# Mutating an antibody Fv against an HPr domain-containing protein

The target is an HPr domain-containing protein from unclassified Candidatus Omnitrophota; the sequence may be one domain of it. The site consists mainly of strands and loops rich in acidic residues, beside a short helical patch.

Target: MVTIKKKLVVRNKQGLHARPAALFVQIANKFDSEVTVVKDDLEVNGKSIMGILTLAAEKDSSITIIATGKDAHQALLELEKIVTVEETEQKHKAQDASLKARTEAHRGGQAPHSGGQVKHTSEGKAKRCSS

Starting Fv: VH: QVQLQQSGPRLVRPSQTLSLTCAISGDSITNIRYAWSWIRQSPSRGLEWLGRTNANPYGRNYYAVSVKSRITVNPDTSRNQFTLQLNSVTPEDTALYYCARADKKNGEPTMFAYWGQGTLVTVSS VL: QSALTQPASVSGSPGQSITISCTGTSSDVGDLEHVSWYQQHPDKAPKVLLYDVSKRASGVSSRFSGSKSGNTASLTISGLQAEDQADYHCSSSIDYPIWVFGGGTKLTVL

Here is the predicted structure of the unmutated complex.
Amino acid sequence: MVTIKKKLVVRNKQGLHARPAALFVQIANKFDSEVTVVKDDLEVNGKSIMGILTLAAEKDSSITIIATGKDAHQALLELEKIVTVEETEQKHKAQDASLKARTEAHRGGQAPHSGGQVKHTSEGKAKRCSS
Amino acid sequence: QVQLQQSGPRLVRPSQTLSLTCAISGDSITNIRYAWSWIRQSPSRGLEWLGRTNANPYGRNYYAVSVKSRITVNPDTSRNQFTLQLNSVTPEDTALYYCARADKKNGEPTMFAYWGQGTLVTVSS
Amino acid sequence: QSALTQPASVSGSPGQSITISCTGTSSDVGDLEHVSWYQQHPDKAPKVLLYDVSKRASGVSSRFSGSKSGNTASLTISGLQAEDQADYHCSSSIDYPIWVFGGGTKLTVL
Repeated sequence: MVTIKKKLVVRNKQGLHARPAALFVQIANKFDSEVTVVKDDLEVNGKSIMGILTLAAEKDSSITIIATGKDAHQALLELEKIVTVEETEQKHKAQDASLKARTEAHRGGQAPHSGGQVKHTSEGKAKRCSS
Repeated sequence: QVQLQQSGPRLVRPSQTLSLTCAISGDSITNIRYAWSWIRQSPSRGLEWLGRTNANPYGRNYYAVSVKSRITVNPDTSRNQFTLQLNSVTPEDTALYYCARADKKNGEPTMFAYWGQGTLVTVSS
Repeated sequence: QSALTQPASVSGSPGQSITISCTGTSSDVGDLEHVSWYQQHPDKAPKVLLYDVSKRASGVSSRFSGSKSGNTASLTISGLQAEDQADYHCSSSIDYPIWVFGGGTKLTVL
């Protein structure tokens, strides 16, 4: 059992709202590790969309990500990218492709690619991965 | 002034569930600056942190590894109290049980600032 | 064995200073952050003395001070008084959010 904790500054232009929050939760749910996010005195489940939205973590605010489990290192690494990388369309596309590939390999191909290929337009079939 | 008042049975038989309640006055269980903990004390093990709850529905409970498979800490926000349930007890669970308020700094607990009066629970046939 | 080691007992005469150590017993105990100290008289609940290594809780005498060097935290009681005779416990977070206590130290005032 491994616990990794890292304090980060939110560099994503949107903060942890809307799409970044949804992506954070989606990625967190691909890992077996427990994920906790702390901002100020508020501690939330990092696999809960309502939890992440409740943080109201904007750009330049400080958060701490805590991951506990066998894949905690990889989970923190991927989640850090969502929080700290300044937004560009090219960086986001590369991150999504790379994360999906590593997640599949790590899970031994058991986890399906649900919803990760959909463009984030109002027209897309952007059914959110739930459960 | 903040007070933690404990209640629950003092004798529990082996294999049963130990249940204790901690009622909070002078503060709200939902206050994000605090976490609510159970700690026990015995001559052989001294003080032993068992676990904590945040009454935030989007937060987590945390438990000591030694009891993680048997313990549940449940907040009850409507009654401003929290409970300890410890399943499948043995005589080794005989101890003086305390509830405590853990005060936070930057979201991390830093001390156990207020303690309940203690409940001596004996696990015996 | 506890992850935090304290001496089983210490003693001192009135007016003297004494120090109680609290040392991490393995590499699993990282930085001793959020170290807190508790005084416990017989038949009473522990009472917090210090938190965050060296900060005194409200109403605690300046005779109680704390420090940390490496993997060892220390509680110092200066101007020892008879009422200081009690058990003293250290506590630290070793992996967020897991807390541990030291084995405790019995202070005898001679």

Nothing here is measured in an assay: structures and effects on binding are all computed predictions. Binder residues carry H: (heavy chain) or L: (light chain), and target residues have no prefix. Numbering is sequential along each chain.

At the start, H:R52, H:N54, H:N56, H:Y62 and L:Y96 make polar contacts with E43. H:Y58 lies against the helical patch, and H:E108 forms a salt bridge with K5.

## Step 1: H:I32V and L:W99R

Do these mutations reduce the binder's affinity for the target?

Prediction: No, they raise it. In CDR-H1, the smaller valine rests against D41 and L42 as isoleucine does. Position L:99 in CDR-L3 has no lasting target contact before or after, and H:G107 loses a backbone hydrogen bond with D40. The contacts do not explain the gain, and neither mutation can be credited alone. Both are carried forward.

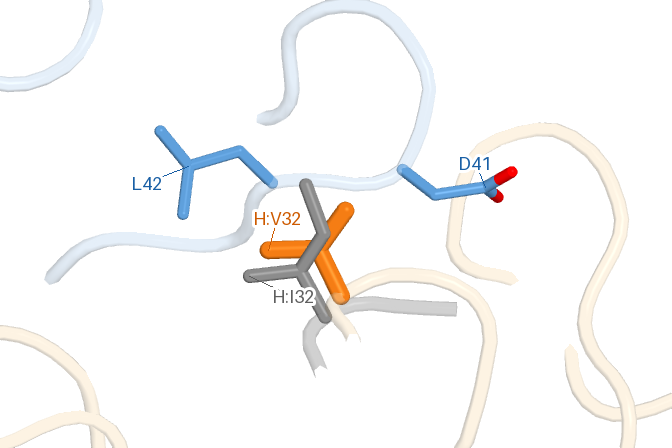
H:I32V beside target D41 and L42, with the old side chain gray, the new one orange and target residues blue. Dashes in these pictures mark polar contacts in a single prediction; some don't hold up in repeat predictions, and the text doesn't count them.

## Step 2: H:G107Q and H:E108G

Would you expect this CDR-H3 pair to loosen the binder's hold?

Prediction: Yes, it loosens. Glutamine lies against V38 and T64, but the binder shifts, the backbone hydrogen bonds from H:106 and H:107 to D41 disappear, and glycine cannot replace the salt bridge to K5. The new packing probably fails to repay these polar losses. The pair is dropped.

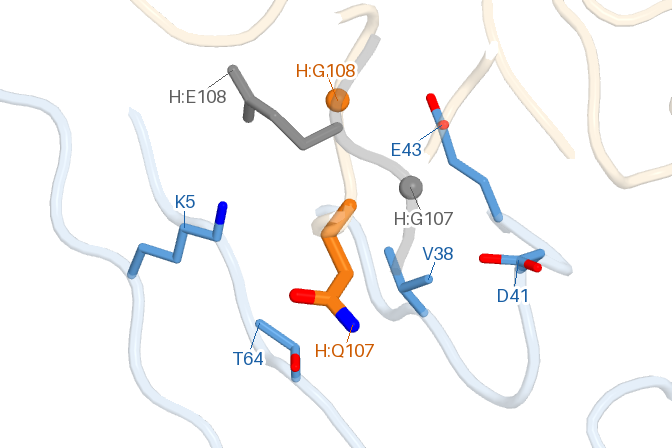
H:G107Q and H:E108G with target K5, V38, D41, E43 and T64.

## Step 3: H:R60E

True or false: H:R60E would outperform the best design so far in binding.

Prediction: False, the two would roughly tie. This CDR-H2 arginine rests on E34 and hydrogen-bonds to N45 and the V35 backbone. Glutamate keeps only the N45 bond, while a shift brings H:Y58 against T54. Positive charge therefore seems dispensable here. Arginine stays.

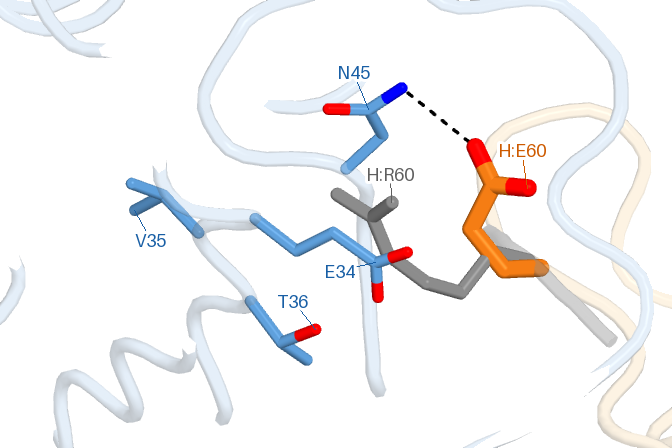
H:R60E with target E34, V35, T36 and N45.

## Step 4: H:K104N

Is binding worse or better with H:K104N?

Prediction: Worse. This CDR-H3 lysine forms a salt bridge with E43 and a hydrogen bond to the D41 backbone. The shorter, neutral asparagine only grazes D41, and H:V32 and H:G107 lose their D41 contacts too. This acidic patch appears to need lysine's reach and charge, and lysine is retained.

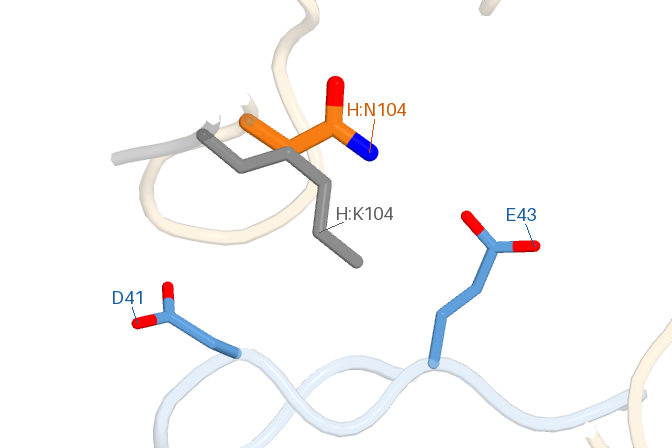
H:K104N with target D41 and E43.

## Step 5: H:V32R and H:R60H

Does this pair reduce affinity?

Prediction: Yes, it reduces it. Arginine at H:32 touches L42 but loses D41, despite their opposite charges. With the binder repositioned, histidine at H:60 keeps the V35 bond and adds one to T36, but gives up the E34 contact and the hydrogen bond to N45. Either mutation could be responsible, and neither is kept.

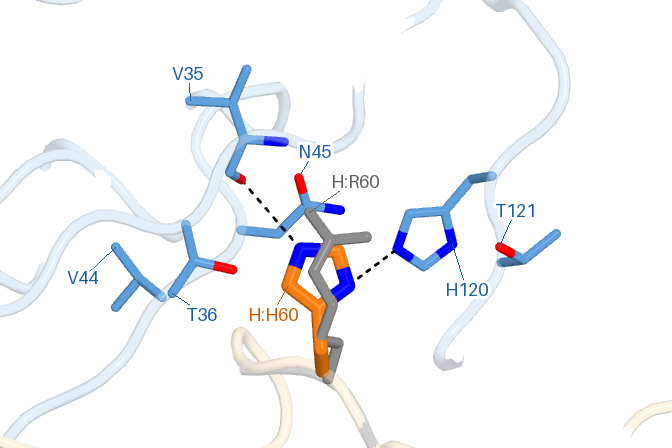
H:R60H near target V35, T36, V44 and N45, with the old binder laid onto the new pose.

## Step 6: H:N54W and H:R60Y

Would you expect these CDR-H2 mutations to loosen the hold?

Prediction: Yes, it loosens greatly. Beforehand, H:N54 sits at the edge of E43, and H:R60 contacts E34, V35 and N45. The variant cannot be placed reliably on the target, so its contacts are unknown. A bulky tryptophan might crowd the polar groups around E43, but its effect is not isolated. Both mutations are discarded.

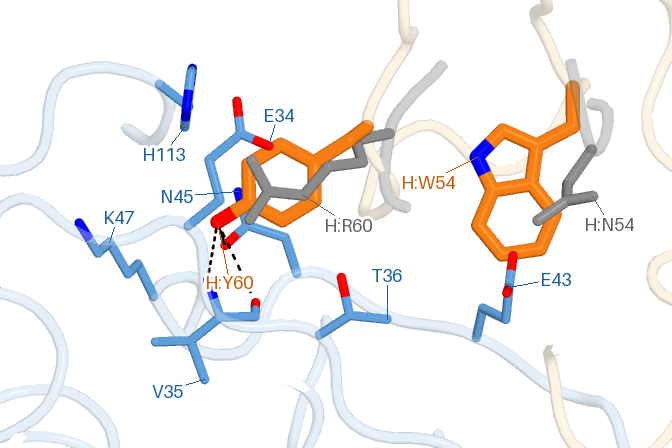
H:N54W and H:R60Y with target E34, V35, T36, E43 and N45.

## Step 7: H:Y58S and H:G107S

True or false: this double serine variant would bind better than the best design so far.

Prediction: False, it would fall far short. H:Y58 in CDR-H2 pairs its backbone with that of N45 and covers M50 and G51, while the H:G107 backbone bonds to D41. No dependable arrangement emerges for the variant, so this step cannot divide the blame. Neither serine is adopted.

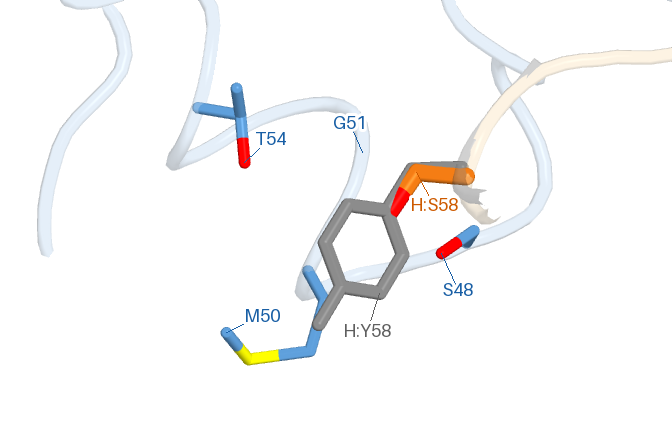
H:Y58S near target S48, M50, G51 and T54, with the variant laid onto the earlier design's pose.

## Step 8: H:Y58S

Is binding worse or better with H:Y58S alone?

Prediction: Worse than in the best design so far. Serine preserves the backbone bond with N45 and touches V44, but leaves M50 and G51; H:V32 also loses D41. The ring's nonpolar packing probably matters. The loss is smaller than in step 7, suggesting that H:G107S adds harm there. Tyrosine stays.

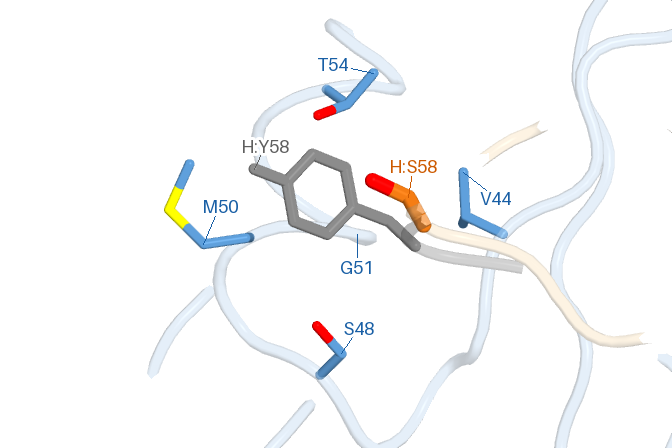
H:Y58S with target V44, S48, M50, G51 and T54.

## Step 9: L:D95N

Does L:D95N reduce affinity?

Prediction: No, it raises it. This CDR-L3 aspartate only brushes T3, and asparagine brushes both M1 and T3. Elsewhere, H:R60 gains packing against N45. Such small changes explain little, though removing a negative charge may suit an acidic site. The mutation is carried forward.

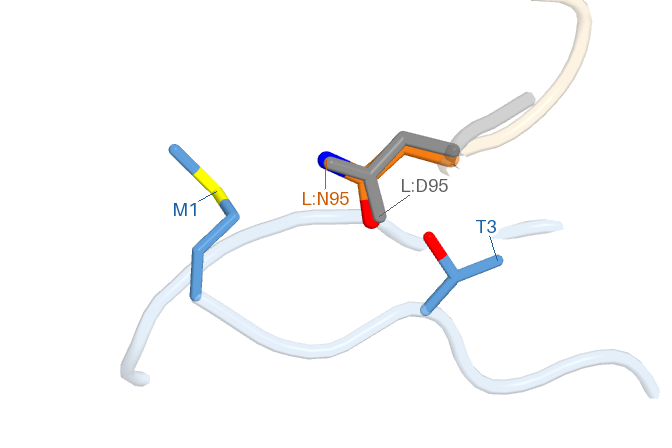
L:D95N near target M1 and T3, with the old binder laid onto the new pose.

## Step 10: H:Y58R

Would you expect H:Y58R to loosen the hold?

Prediction: Yes, severely. Tyrosine bonds to the N45 backbone and covers M50 and G51, whereas the arginine variant has no trustworthy placement. A flexible, charged side chain probably suits this nonpolar patch poorly. Like the serine result, this argues for the ring, which is retained.

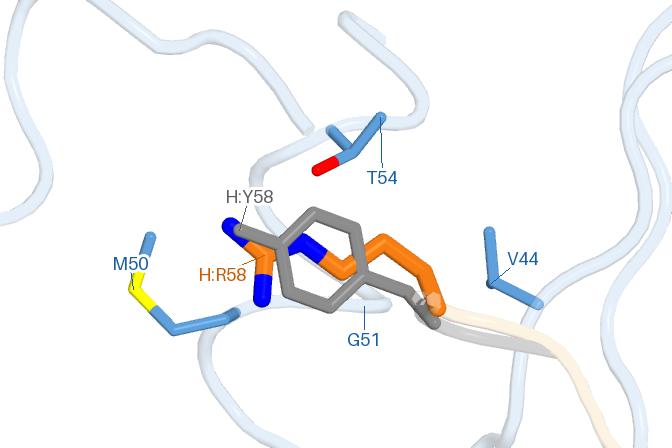
H:Y58R with target V44, M50, G51 and T54.

## Step 11: H:R33Q

True or false: H:R33Q would beat the best design so far in binding.

Prediction: False, they would be about level. This CDR-H1 arginine leans on D41 without forming a salt bridge, and glutamine only skims it as the binder shifts. Arginine's charge apparently contributes little. The mutation is not taken up.

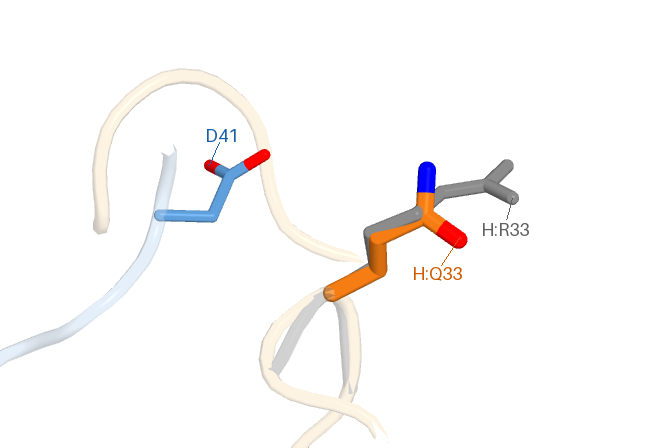
H:R33Q near target D41, with the old binder laid onto the new pose.

## Step 12: H:G59R

Is binding worse or better with H:G59R?

Prediction: Worse. This CDR-H2 glycine lightly touches E43, V44 and N45, while arginine finds no stable partner. Neighboring H:R60 loses its hydrogen bonds to V35 and T36 and its packing against N45, although L:N95 gains contact with T68. The loop may need glycine's small size or backbone freedom. Glycine stays.

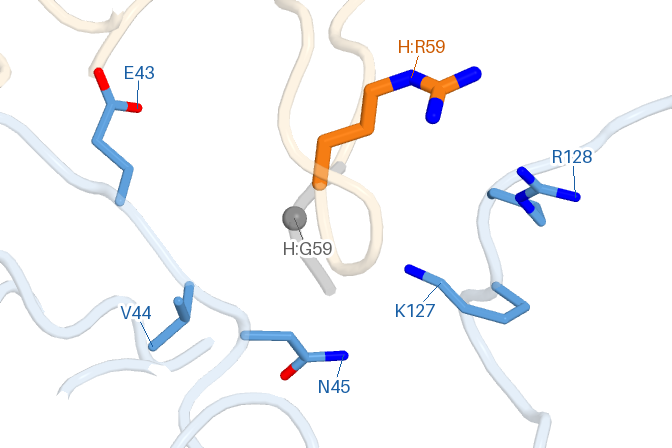
H:G59R with target E43, V44, N45, K127 and R128.

## Step 13: H:R60F

Does H:R60F reduce affinity?

Prediction: No, it raises it. Phenylalanine gives up arginine's hydrogen bonds to V35, T36 and N45 but still lies against E34 and N45, and framework residue H:Y62 gains packing against E34. A rigid, flat ring may fit this surface well enough to outweigh those bonds. The similar tyrosine in step 6 is paired with H:N54W, which may account for that loss. H:R60F is carried forward.

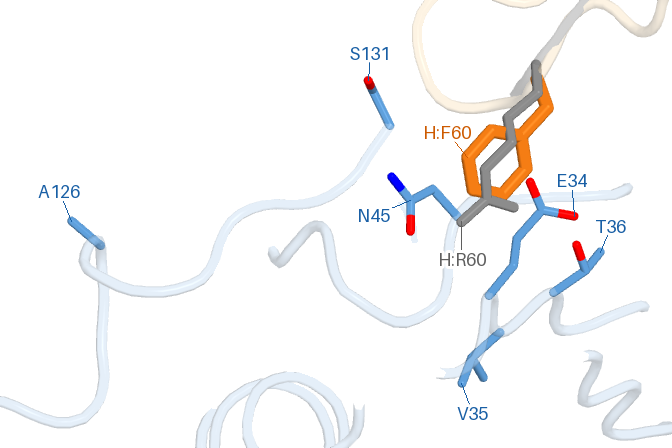
H:R60F with target E34, V35, T36 and N45.

## Step 14: H:F60I and H:E108V

Would you expect this pair to loosen the hold?

Prediction: Yes, by a wide margin. Isoleucine keeps N45 but loses E34, and valine abandons the K5 salt bridge. The binder moves, separating H:Y62 from E34 and H:V32 from L42, though H:G107 regains its D40 bond. As in step 2, losing the bridge accompanies weaker predicted binding, but neither step isolates it. Both mutations are dropped.

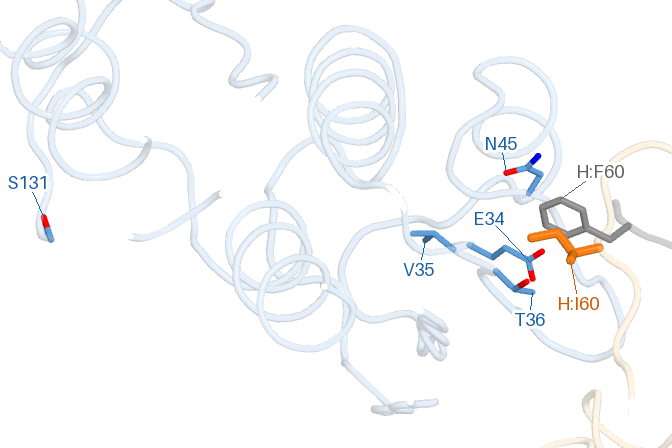
H:F60I with target E34, V35, T36 and N45.

## Step 15: H:R33H

True or false: H:R33H would outperform the best design so far in binding.

Prediction: True, it would. Arginine by now makes only a glancing contact with D41. After a shift of the binder, histidine both presses against D41 and hydrogen-bonds to it. Since glutamine brings no gain in step 11, the benefit probably comes from how the compact ring positions its hydrogen-bond donor. The mutation is kept.

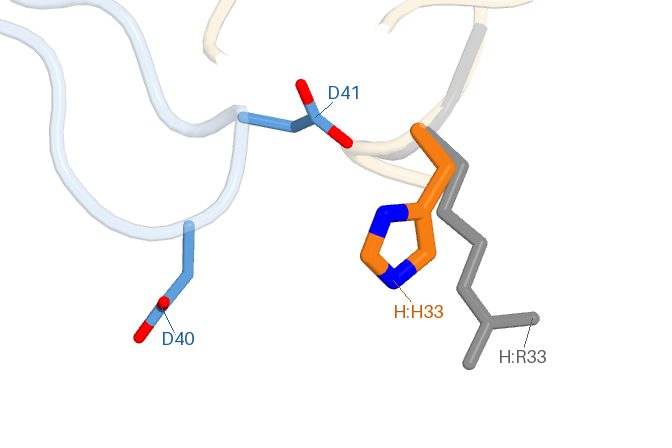
H:R33H near target D40 and D41, with the old binder laid onto the new pose.

## Step 16: H:N61F

Is binding worse or better with H:N61F?

Prediction: Worse. Neither side chain at this CDR-H2 position engages the target consistently, so the effect is probably indirect. The binder shifts, H:F60 meets T36, and H:V65 and H:K68 reach E123, the latter through a salt bridge. Meanwhile H:N54 loses its hydrogen bond to E43, which may matter more. Asparagine stays.

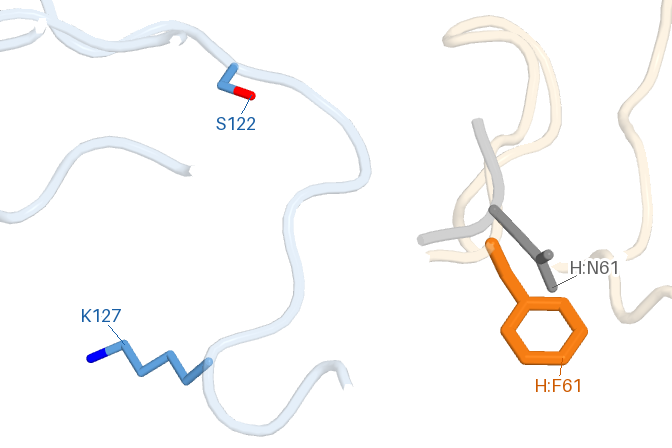
H:N61F with target S122 and K127.

## The resulting design

The best design overall comes from step 15 and carries H:I32V, H:R33H, H:R60F, L:D95N and L:W99R. It is predicted to bind far better than the start, with a confidently modelled interface.

Final Fv: VH: QVQLQQSGPRLVRPSQTLSLTCAISGDSITNVHYAWSWIRQSPSRGLEWLGRTNANPYGFNYYAVSVKSRITVNPDTSRNQFTLQLNSVTPEDTALYYCARADKKNGEPTMFAYWGQGTLVTVSS VL: QSALTQPASVSGSPGQSITISCTGTSSDVGDLEHVSWYQQHPDKAPKVLLYDVSKRASGVSSRFSGSKSGNTASLTISGLQAEDQADYHCSSSINYPIRVFGGGTKLTVL

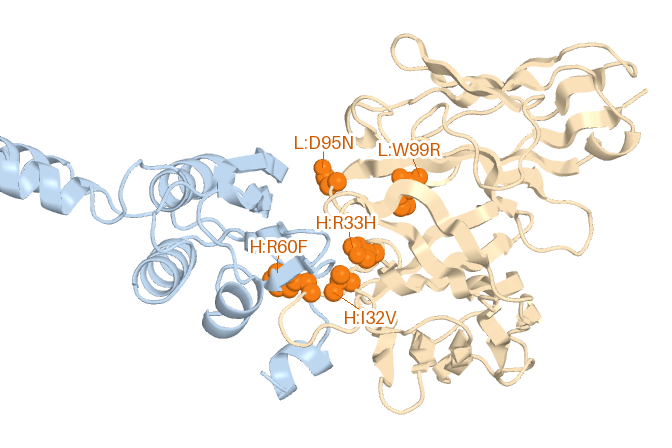
The whole final complex, with the target pale blue, the binder pale orange and side chains that differ from the start as orange spheres.

## What this target wants

The predictions favor positive charges and hydrogen-bond donors placed closely around E43 and D41. H:R52 and H:K104 form salt bridges with E43, supported by H:N54, H:N56 and L:Y96. D41 takes hydrogen bonds from histidine at H:33, from H:K104 and from the backbone of H:N106 and H:G107.

They also favor two aromatic rings: tyrosine at H:58 over M50 and G51, and phenylalanine at H:60 against E34 and N45. Neutral asparagine is preferred to aspartate at L:95. Valine at H:32, glycine at H:107 and glutamate at H:108, facing K5, look worth keeping, though that evidence comes from paired mutations.

The changes to avoid are trading H:K104 for a short neutral residue, removing the H:Y58 ring, and adding bulk at H:G59, H:N61 or possibly H:N54. Although the site is acidic, extra positive charge is no general remedy: arginine at H:58 or H:59 weakens predicted binding.